# Fitting a nanobody to the helices of ribosomal protein bS20

The site posed a problem of mixed chemistry: a few hydrophobic side chains lay on a helical surface among acids, lysines and glutamines. A binder had to cover the nonpolar patch while accommodating polar neighbours that are costly to strip of water. The target was bacterial small ribosomal subunit protein bS20, and the binder was a 124-residue nanobody.

Target sequence: MPNIKQAKKRVVTQSFQRTKNHSFKTEMRSAVRKVEGLISEDKKEEAQDALETAFRKIDKAVSKGLIHRNNGNRHKSRLHKKVQNLSA

Starting nanobody: QVQLQESGGGLVQAGGSLRLSCTTSGFTSALGVDSWFRQAPGEEREFVGEIQSYTGSTRYADSVKGRFTISRDNAKNTFYLQMNSLKTEDTAVYYCARRKLLYRSDDESEYDPWGQGTQVTVSS

Predicted complex (target, then binder):
């Protein structure tokens, strides 16, 4: 019976990982919405800073396998175009 | 702190080609815009073209469209201005510059840093 304690530890570790992965996806979605909100308010510098944060969170979600690369690229491309098109 | 340095300027005959380089040192964001400007004697600095760091998308002034091409080599932290079919009107000091904000701007105050400039002289 050498692995019962290790098996229980692994189950707990997997549950903690799933909760943390959900939190990463939630943080990513919030970062995306923040960029869109700042765009609608025409806050150019804040939107640029929020875009950089959103890119990092999207890349993290992709690298952790939480979203497909194509989904990540779609988010990044859409947000980038919107920020690029802000007027002076 | 980001620094830019141009190289590759020189004397070239009309109809000729020249490639300028701009090497970036220091930390840069994956976002932003790398741009080329030029200034002829007695004139104001004018926009030549730009490349978006993330997308690789380019934009050019009408006076150079079809003759100039901007490209980037991320491994070398360098972007380039390939100048073909050069005219005497292209004679100027060429500057590279970077802006953080992605919106289109010809306003020089939106750019930091600037390179020191490299002379391009096109002779007949």
């Amino acid at each position: 019976m050498p692995n019962i304690k290790q098996a229980k530890k692994r189950v707990v570790t997997q549950s903690f990982q799933r909760t943390k992965n959900h939190s990463f996806k939630t943080e990513m979605r919030s970062a995306v919405r923040k960029v869109e909100g700042l765009i609608s308010e025409d806050k150019k510098e804040e939107a640029q800073d929020a875009l950089e944060t959103a890119f990092r969170k999207i890349d993290k979600a992709v690298s952790k396998g939480l979203i497909h690369r194509n989904n990540g690229n779609r988010h990044k491309s859409r947000l980038h175009k919107k920020v690029q098109n802000l007027s002076a | 702190q980001v620094q830019l340095q141009e190289s590759g300027g020189g004397l070239v005959q009309a109809g000729g080609s020249l490639r300028l380089s701009c090497t970036t040192s220091g930390f840069t964001s994956a976002l932003g815009v790398d741009s080329w400007f030029r200034q002829a004697p007695g004139e104001e600095r004018e926009f030549v073209g730009e490349i978006q760091s993330y997308t690789g998308s380019t934009r050019y002034a009408d006076s150079v469209k079809g003759r100039f091409t901007i490209s980037r080599d991320n491994a070398k932290n360098t972007f380039y201005l390939q100048m073909n079919s050069l005219k005497t009107e292209d004679t100027a000091v060429y500057y590279c510059a970077r802006r953080k904000l992605l919106y289109r701007s010809d306003d020089e105050s939106e750019y930091d840093p600037w390179g020191q400039g490299t002379q391009v002289t096109v002779s007949s």

Every structure and effect described here came from a computer model's prediction of the interface, not from measurement. Residues are numbered sequentially along each chain, without an antibody scheme.

At the start, the binder's CDR1 placed Leu31 against the target's Leu51, Glu52 and Phe55. CDR2 lay around the target's His80, while CDR3 reached from Lys44 and Gln48 across to the target's C-terminus. Each design was made from, and compared with, the best one up to that point, called the baseline.

## L102I

The binder's Leu102, in CDR3, rested against the target's His80, Val83 and Gln84. When isoleucine was introduced here, predicted binding improved greatly, and this design became the baseline.

Ile102 kept those partners, and it also packed against the target's Gln48 and formed a backbone hydrogen bond with it. Elsewhere, the binder's Lys100 stopped packing against Gln48, and its Tyr103 left the target's Ala88. Since the two side chains are isomers, the gain probably came from shape, with branching nearer the backbone seating the loop better.

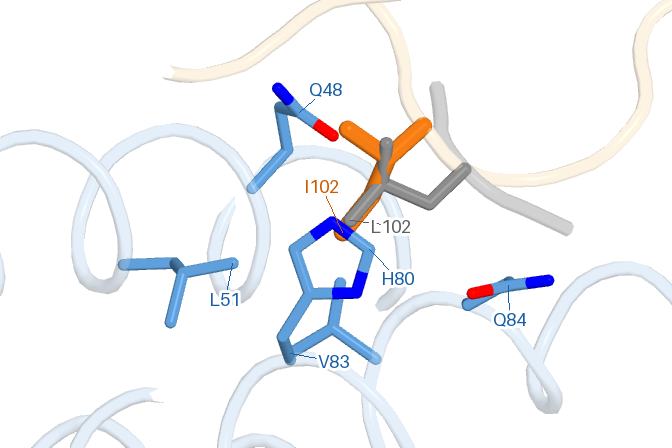
L102I is shown with the old side chain in gray, the new one in orange, and the target's Gln48, Leu51, His80, Val83 and Gln84 in blue. Each close-up shows one of several predicted models, with close polar atoms joined by dashes; the description keeps to bonds found in a majority of the models.

## L101H

The neighbouring CDR3 residue, Leu101, leaned on the target's Gln48 and was changed to histidine. The binder bearing L101H was predicted to fall far short of the baseline.

The model could not place this binder reliably, so there were no new contacts to read. A flat, polar ring may have been a poor substitute for an aliphatic side chain against Gln48.

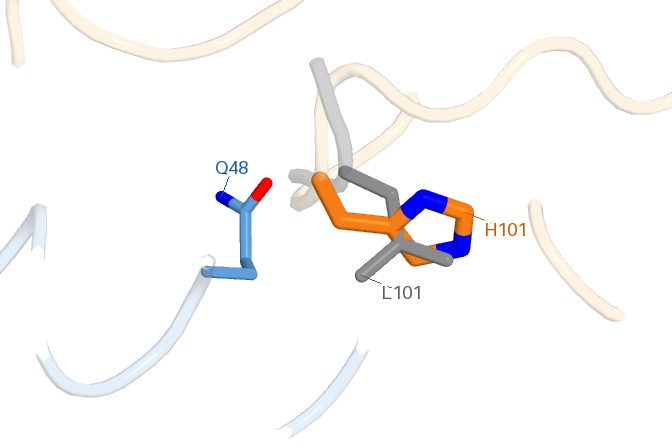
L101H is laid onto the baseline's pose beside the target's Gln48.

## Y54T

In CDR2, Tyr54 lay against the target's Phe55, Lys76 and His80. Following its change to threonine, modelled binding was sharply reduced, and tyrosine stayed.

Thr54 reached only His80. The aromatic ring had bridged two helical stretches of the target, a distance that threonine was presumably too short to span.

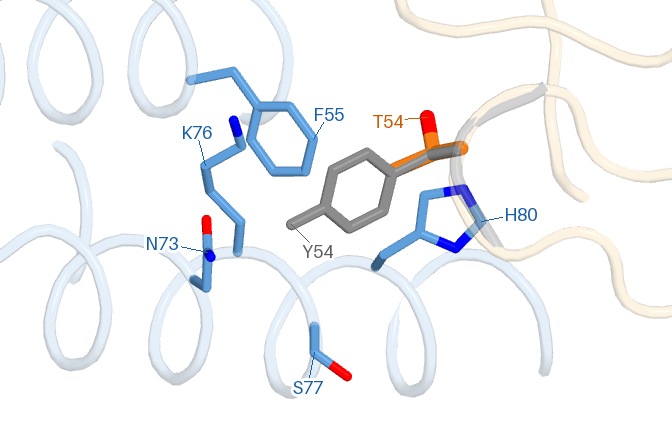
Y54T is shown with the target's Phe55, Asn73, Lys76, Ser77 and His80.

## I102F

The binder's Ile102, nestled among the target's Gln48, His80, Val83 and Gln84, was changed to phenylalanine. The substitution greatly reduced predicted affinity.

No dependable pose emerged. Hydrophobicity alone was evidently not enough, and a rigid ring may have been too bulky for the space between the helices.

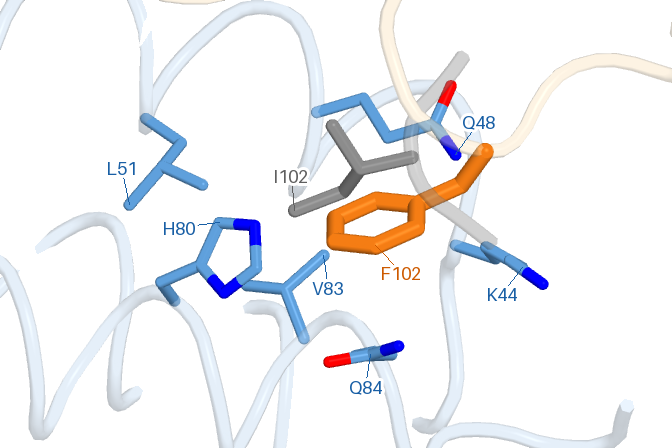
I102F appears among the target's Lys44, Gln48, Leu51, His80, Val83 and Gln84.

## K100Y

In the baseline, Lys100 of CDR3 made a backbone hydrogen bond to the target's Gln48 and a salt bridge to Glu52. Carrying tyrosine instead, the nanobody was expected to bind far more weakly.

Its position on the target was left uncertain. The likely cost was trading a flexible cation for a bulky, neutral ring beside the target's acidic Asp49 and Glu52.

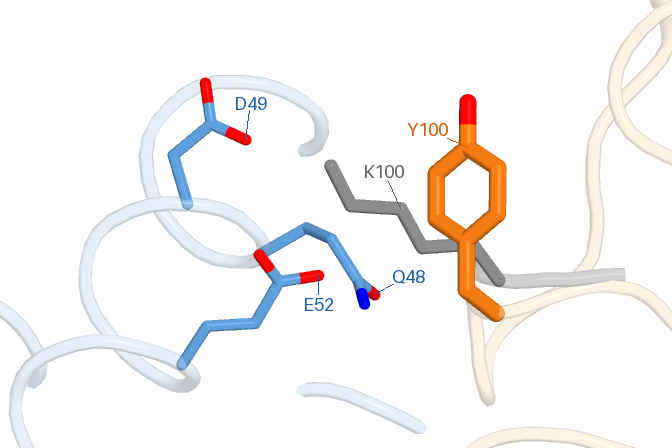
K100Y is overlaid on the baseline's pose with the target's Gln48, Asp49 and Glu52.

## Y103E

Further along CDR3, Tyr103 touched the target's Lys44, Gln84 and Ser87. When glutamate was put in its place, computed binding weakened severely.

The model settled on no trustworthy arrangement. Glutamate could in principle pair with Lys44, but it lacks the ring's broad packing surface, and it may also have been repelled by the target's nearby Glu45.

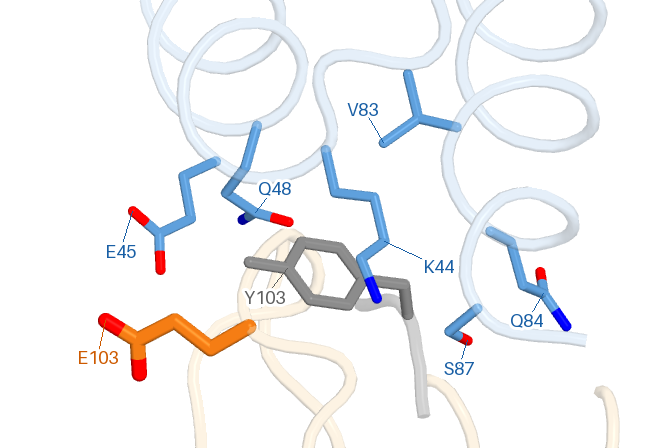
Y103E is laid onto the baseline's pose near the target's Lys44, Glu45, Gln84 and Ser87.

## R104K

Arg104 of CDR3, linked to the target's Ser87 by a backbone hydrogen bond, was changed to lysine. The resulting binder performed much like the baseline in the prediction, and arginine was retained.

Lys104 lost that bond and only grazed the target's Gln84 and Ala88. This suggested that the contact was peripheral, although the exchange did not test whether positive charge mattered.

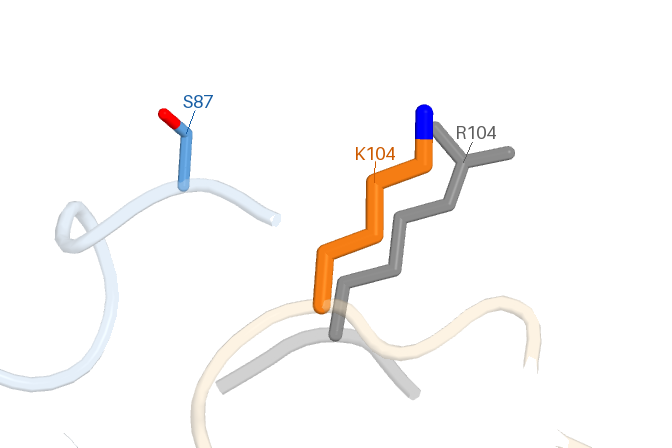
R104K is shown beside the target's Ser87.

## Y103D

This design put aspartate in place of the binder's Tyr103, which lay along the target's Lys44, Gln84 and Ser87. Following the change, predicted binding dropped steeply.

As with glutamate, the complex could not be modelled with confidence. The two acids alone could not distinguish the cost of adding a charge from that of removing the ring.

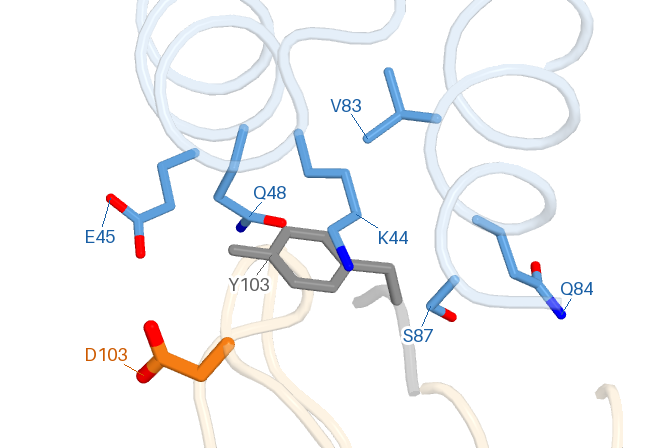
Y103D is superimposed on the baseline's pose near the target's Lys44, Glu45, Gln84 and Ser87.

## Q52M

The binder's Gln52, in CDR2, contacted the target's Gln84 and was changed to methionine. The substitution was roughly neutral for predicted affinity and was not carried forward.

Met52 touched the target's His80 as well as Gln84, and the binder's Tyr103 picked up the target's Leu86. The added contacts brought no clear benefit, so the position seemed to accept either a polar or a nonpolar chain of this length.

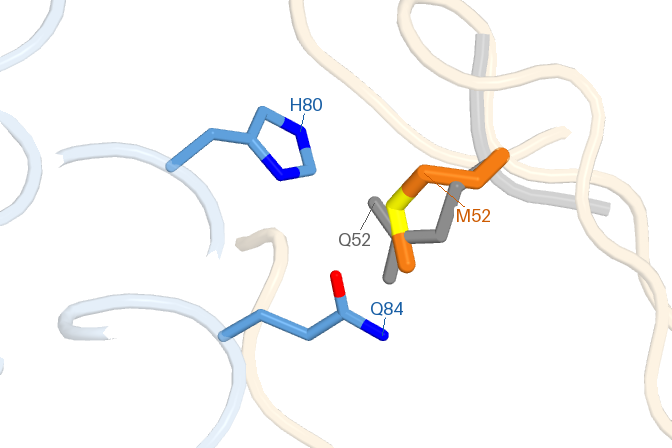
Q52M is shown with the target's His80 and Gln84.

## L101I

Leu101 of CDR3, whose only partner was the target's Gln48, was changed to isoleucine. Carrying L101I, the nanobody was predicted to be a stronger binder, and it became the baseline, with L102I retained.

Ile101 still touched just Gln48, so the contacts did not explain the gain. One possibility is that a β-branched residue restrained the loop in a suitable conformation.

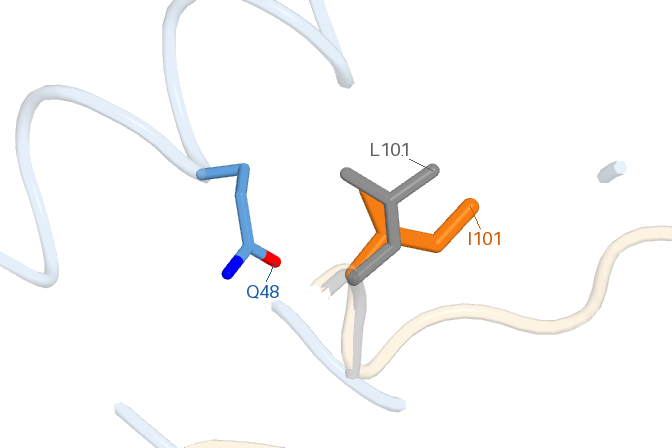
L101I appears next to the target's Gln48.

## K100R

In this baseline, the binder's Lys100 showed only its backbone hydrogen bond to the target's Gln48. When arginine was introduced, modelled binding improved, and K100R joined the two isoleucines in the baseline.

Arg100 kept the hydrogen bond, formed salt bridges with the target's Asp49 and Glu52, and lay against Glu52. Its longer reach and broad guanidinium group probably let it engage both acids more readily than lysine, while tyrosine had offered them no charge at all.

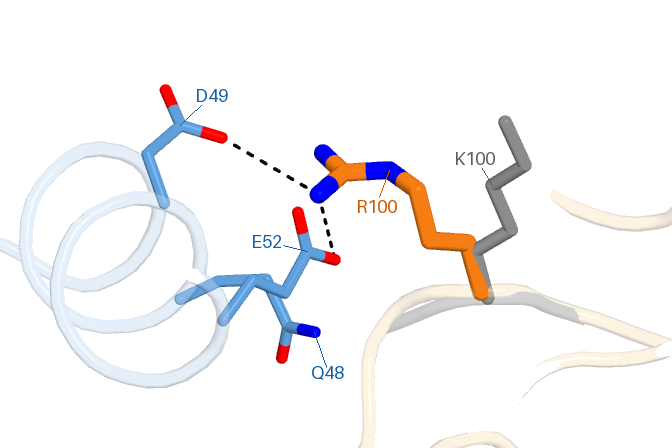
K100R is shown with the target's Gln48, Asp49 and Glu52.

## L31F

Leu31 of CDR1, which covered the target's Leu51, Glu52 and Phe55, was changed to phenylalanine. The binder bearing L31F underperformed the baseline in the prediction, so leucine stayed.

Phe31 touched the same residues. The binder's Tyr54 even gained contact with the target's Ser77, and its Ser57 a hydrogen bond to the target's Gln84. None of this accounted for the loss, though the larger ring may have fitted less comfortably.

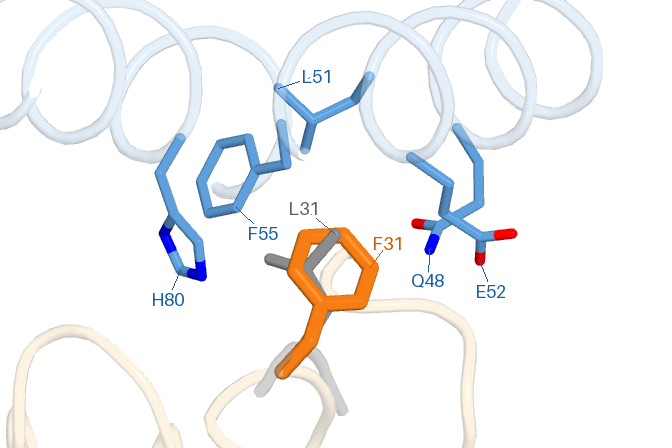
L31F is drawn with the target's Gln48, Leu51, Glu52, Phe55 and His80.

## I102A

The binder's Ile102 now packed against the target's Leu51, His80, Val83 and Gln84, with a backbone hydrogen bond to Gln48. Following its change to alanine, computed binding was greatly reduced.

Ala102 kept the hydrogen bond but lay against the target's Lys44 and Gln48 instead. Its neighbours rearranged too: the binder's Ile101 reached the target's His80, while the binder's Gln52 lost hold of His80 and Gln84. A methyl group apparently could not fill the hydrophobic space, and the binder shifted.

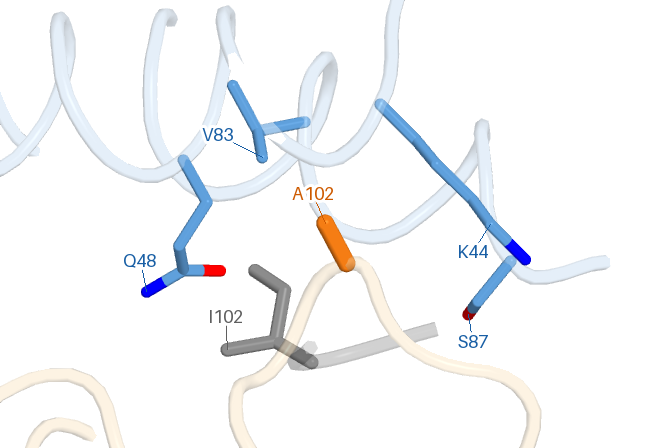
I102A is shown with the old binder laid onto the new pose, near the target's Lys44, Gln48, Val83 and Ser87.

## Y103Q

The binder's Tyr103, now resting on the target's Lys44 and Ser87, was changed to glutamine. The substitution lowered predicted affinity by a wide margin.

Gln103 touched Lys44 and Leu86 but not Ser87. The binder's Arg100 gained a salt bridge to the target's Glu45 and packed against Gln48 instead of Glu52. Because a neutral residue also fared badly, the missing ring probably explained much of the result with the acids.

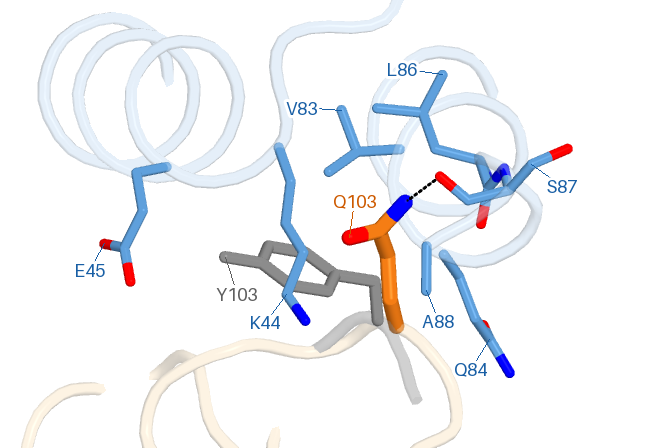
Y103Q appears with target residues including Lys44, Glu45, Leu86 and Ser87.

## I102Q

Glutamine replaced the binder's Ile102, which was hydrogen-bonded to the target's Gln48 and enclosed by Leu51, His80, Val83 and Gln84. Carrying this change, the nanobody was expected to be a far weaker binder than the baseline.

The prediction gave no convincing placement. Burying an amide beside leucine and valine would probably cost it hydrogen bonds to water without adequate replacements.

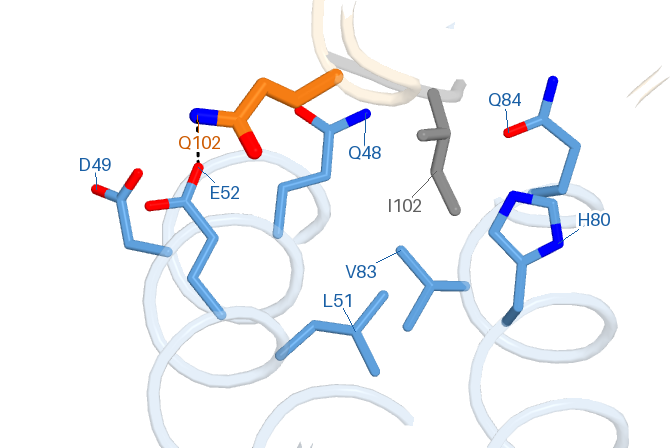
I102Q is shown among target residues including Gln48, Leu51, His80, Val83 and Gln84.

## Y103M

The ring of the binder's Tyr103 lay against the target's Lys44 and Ser87. When methionine was introduced there, predicted binding weakened, though less drastically than with the polar replacements, and tyrosine was kept.

Met103 touched the target's Lys44, Val83, Gln84 and Leu86, while the binder's Arg100 no longer packed against Glu52. A flexible nonpolar chain seemed to supply part, but only part, of what the aromatic ring had provided.

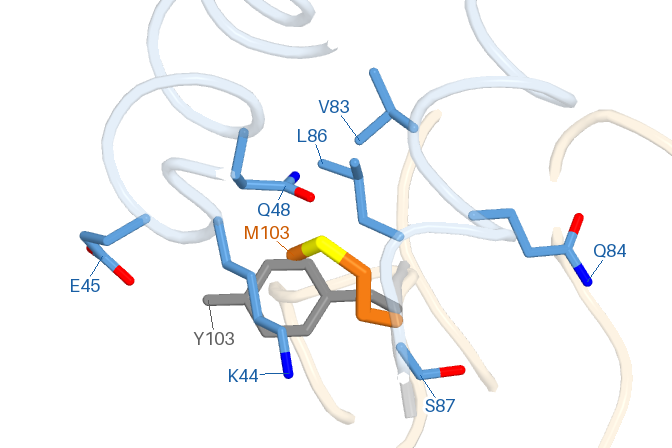
Y103M is drawn with target residues including Lys44, Val83, Gln84, Leu86 and Ser87.

## K100R, L101I and L102I together

The best design of the series carried these three adjacent CDR3 changes. It was predicted to bind far better than the start, and its interface was modelled with confidence.

Final nanobody: QVQLQESGGGLVQAGGSLRLSCTTSGFTSALGVDSWFRQAPGEEREFVGEIQSYTGSTRYADSVKGRFTISRDNAKNTFYLQMNSLKTEDTAVYYCARRRIIYRSDDESEYDPWGQGTQVTVSS

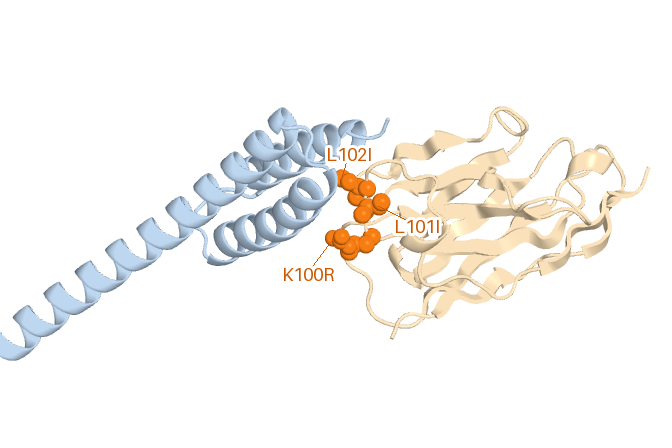
The whole final complex is shown with the target in pale blue, the binder in pale orange, and the side chains that differ from the start as orange spheres.

## What the predictions favored

The predictions favored an interface carried by binder positions 100 to 103. Position 102 called for an aliphatic side chain of the right shape against the target's Leu51, His80, Val83 and Gln84. Isoleucine far outranked even leucine, and small, aromatic and polar alternatives all did poorly. Position 101 also preferred isoleucine, beside the target's Gln48. Position 100 favored a cation, especially arginine, facing the target's Asp49 and Glu52, and position 103 favored tyrosine against Lys44 and Ser87.

Outside CDR3, the models preferred the binder's Tyr54 spanning the target's Phe55, Lys76 and His80, and leucine over phenylalanine at binder position 31. Binder positions 52 and 104 each tolerated the one similarly sized replacement tried. By these predictions, the changes to avoid were removing either tyrosine ring, putting polar groups at 101 or 102, giving up the charge at 100, and adding aromatic bulk where an aliphatic side chain already fitted.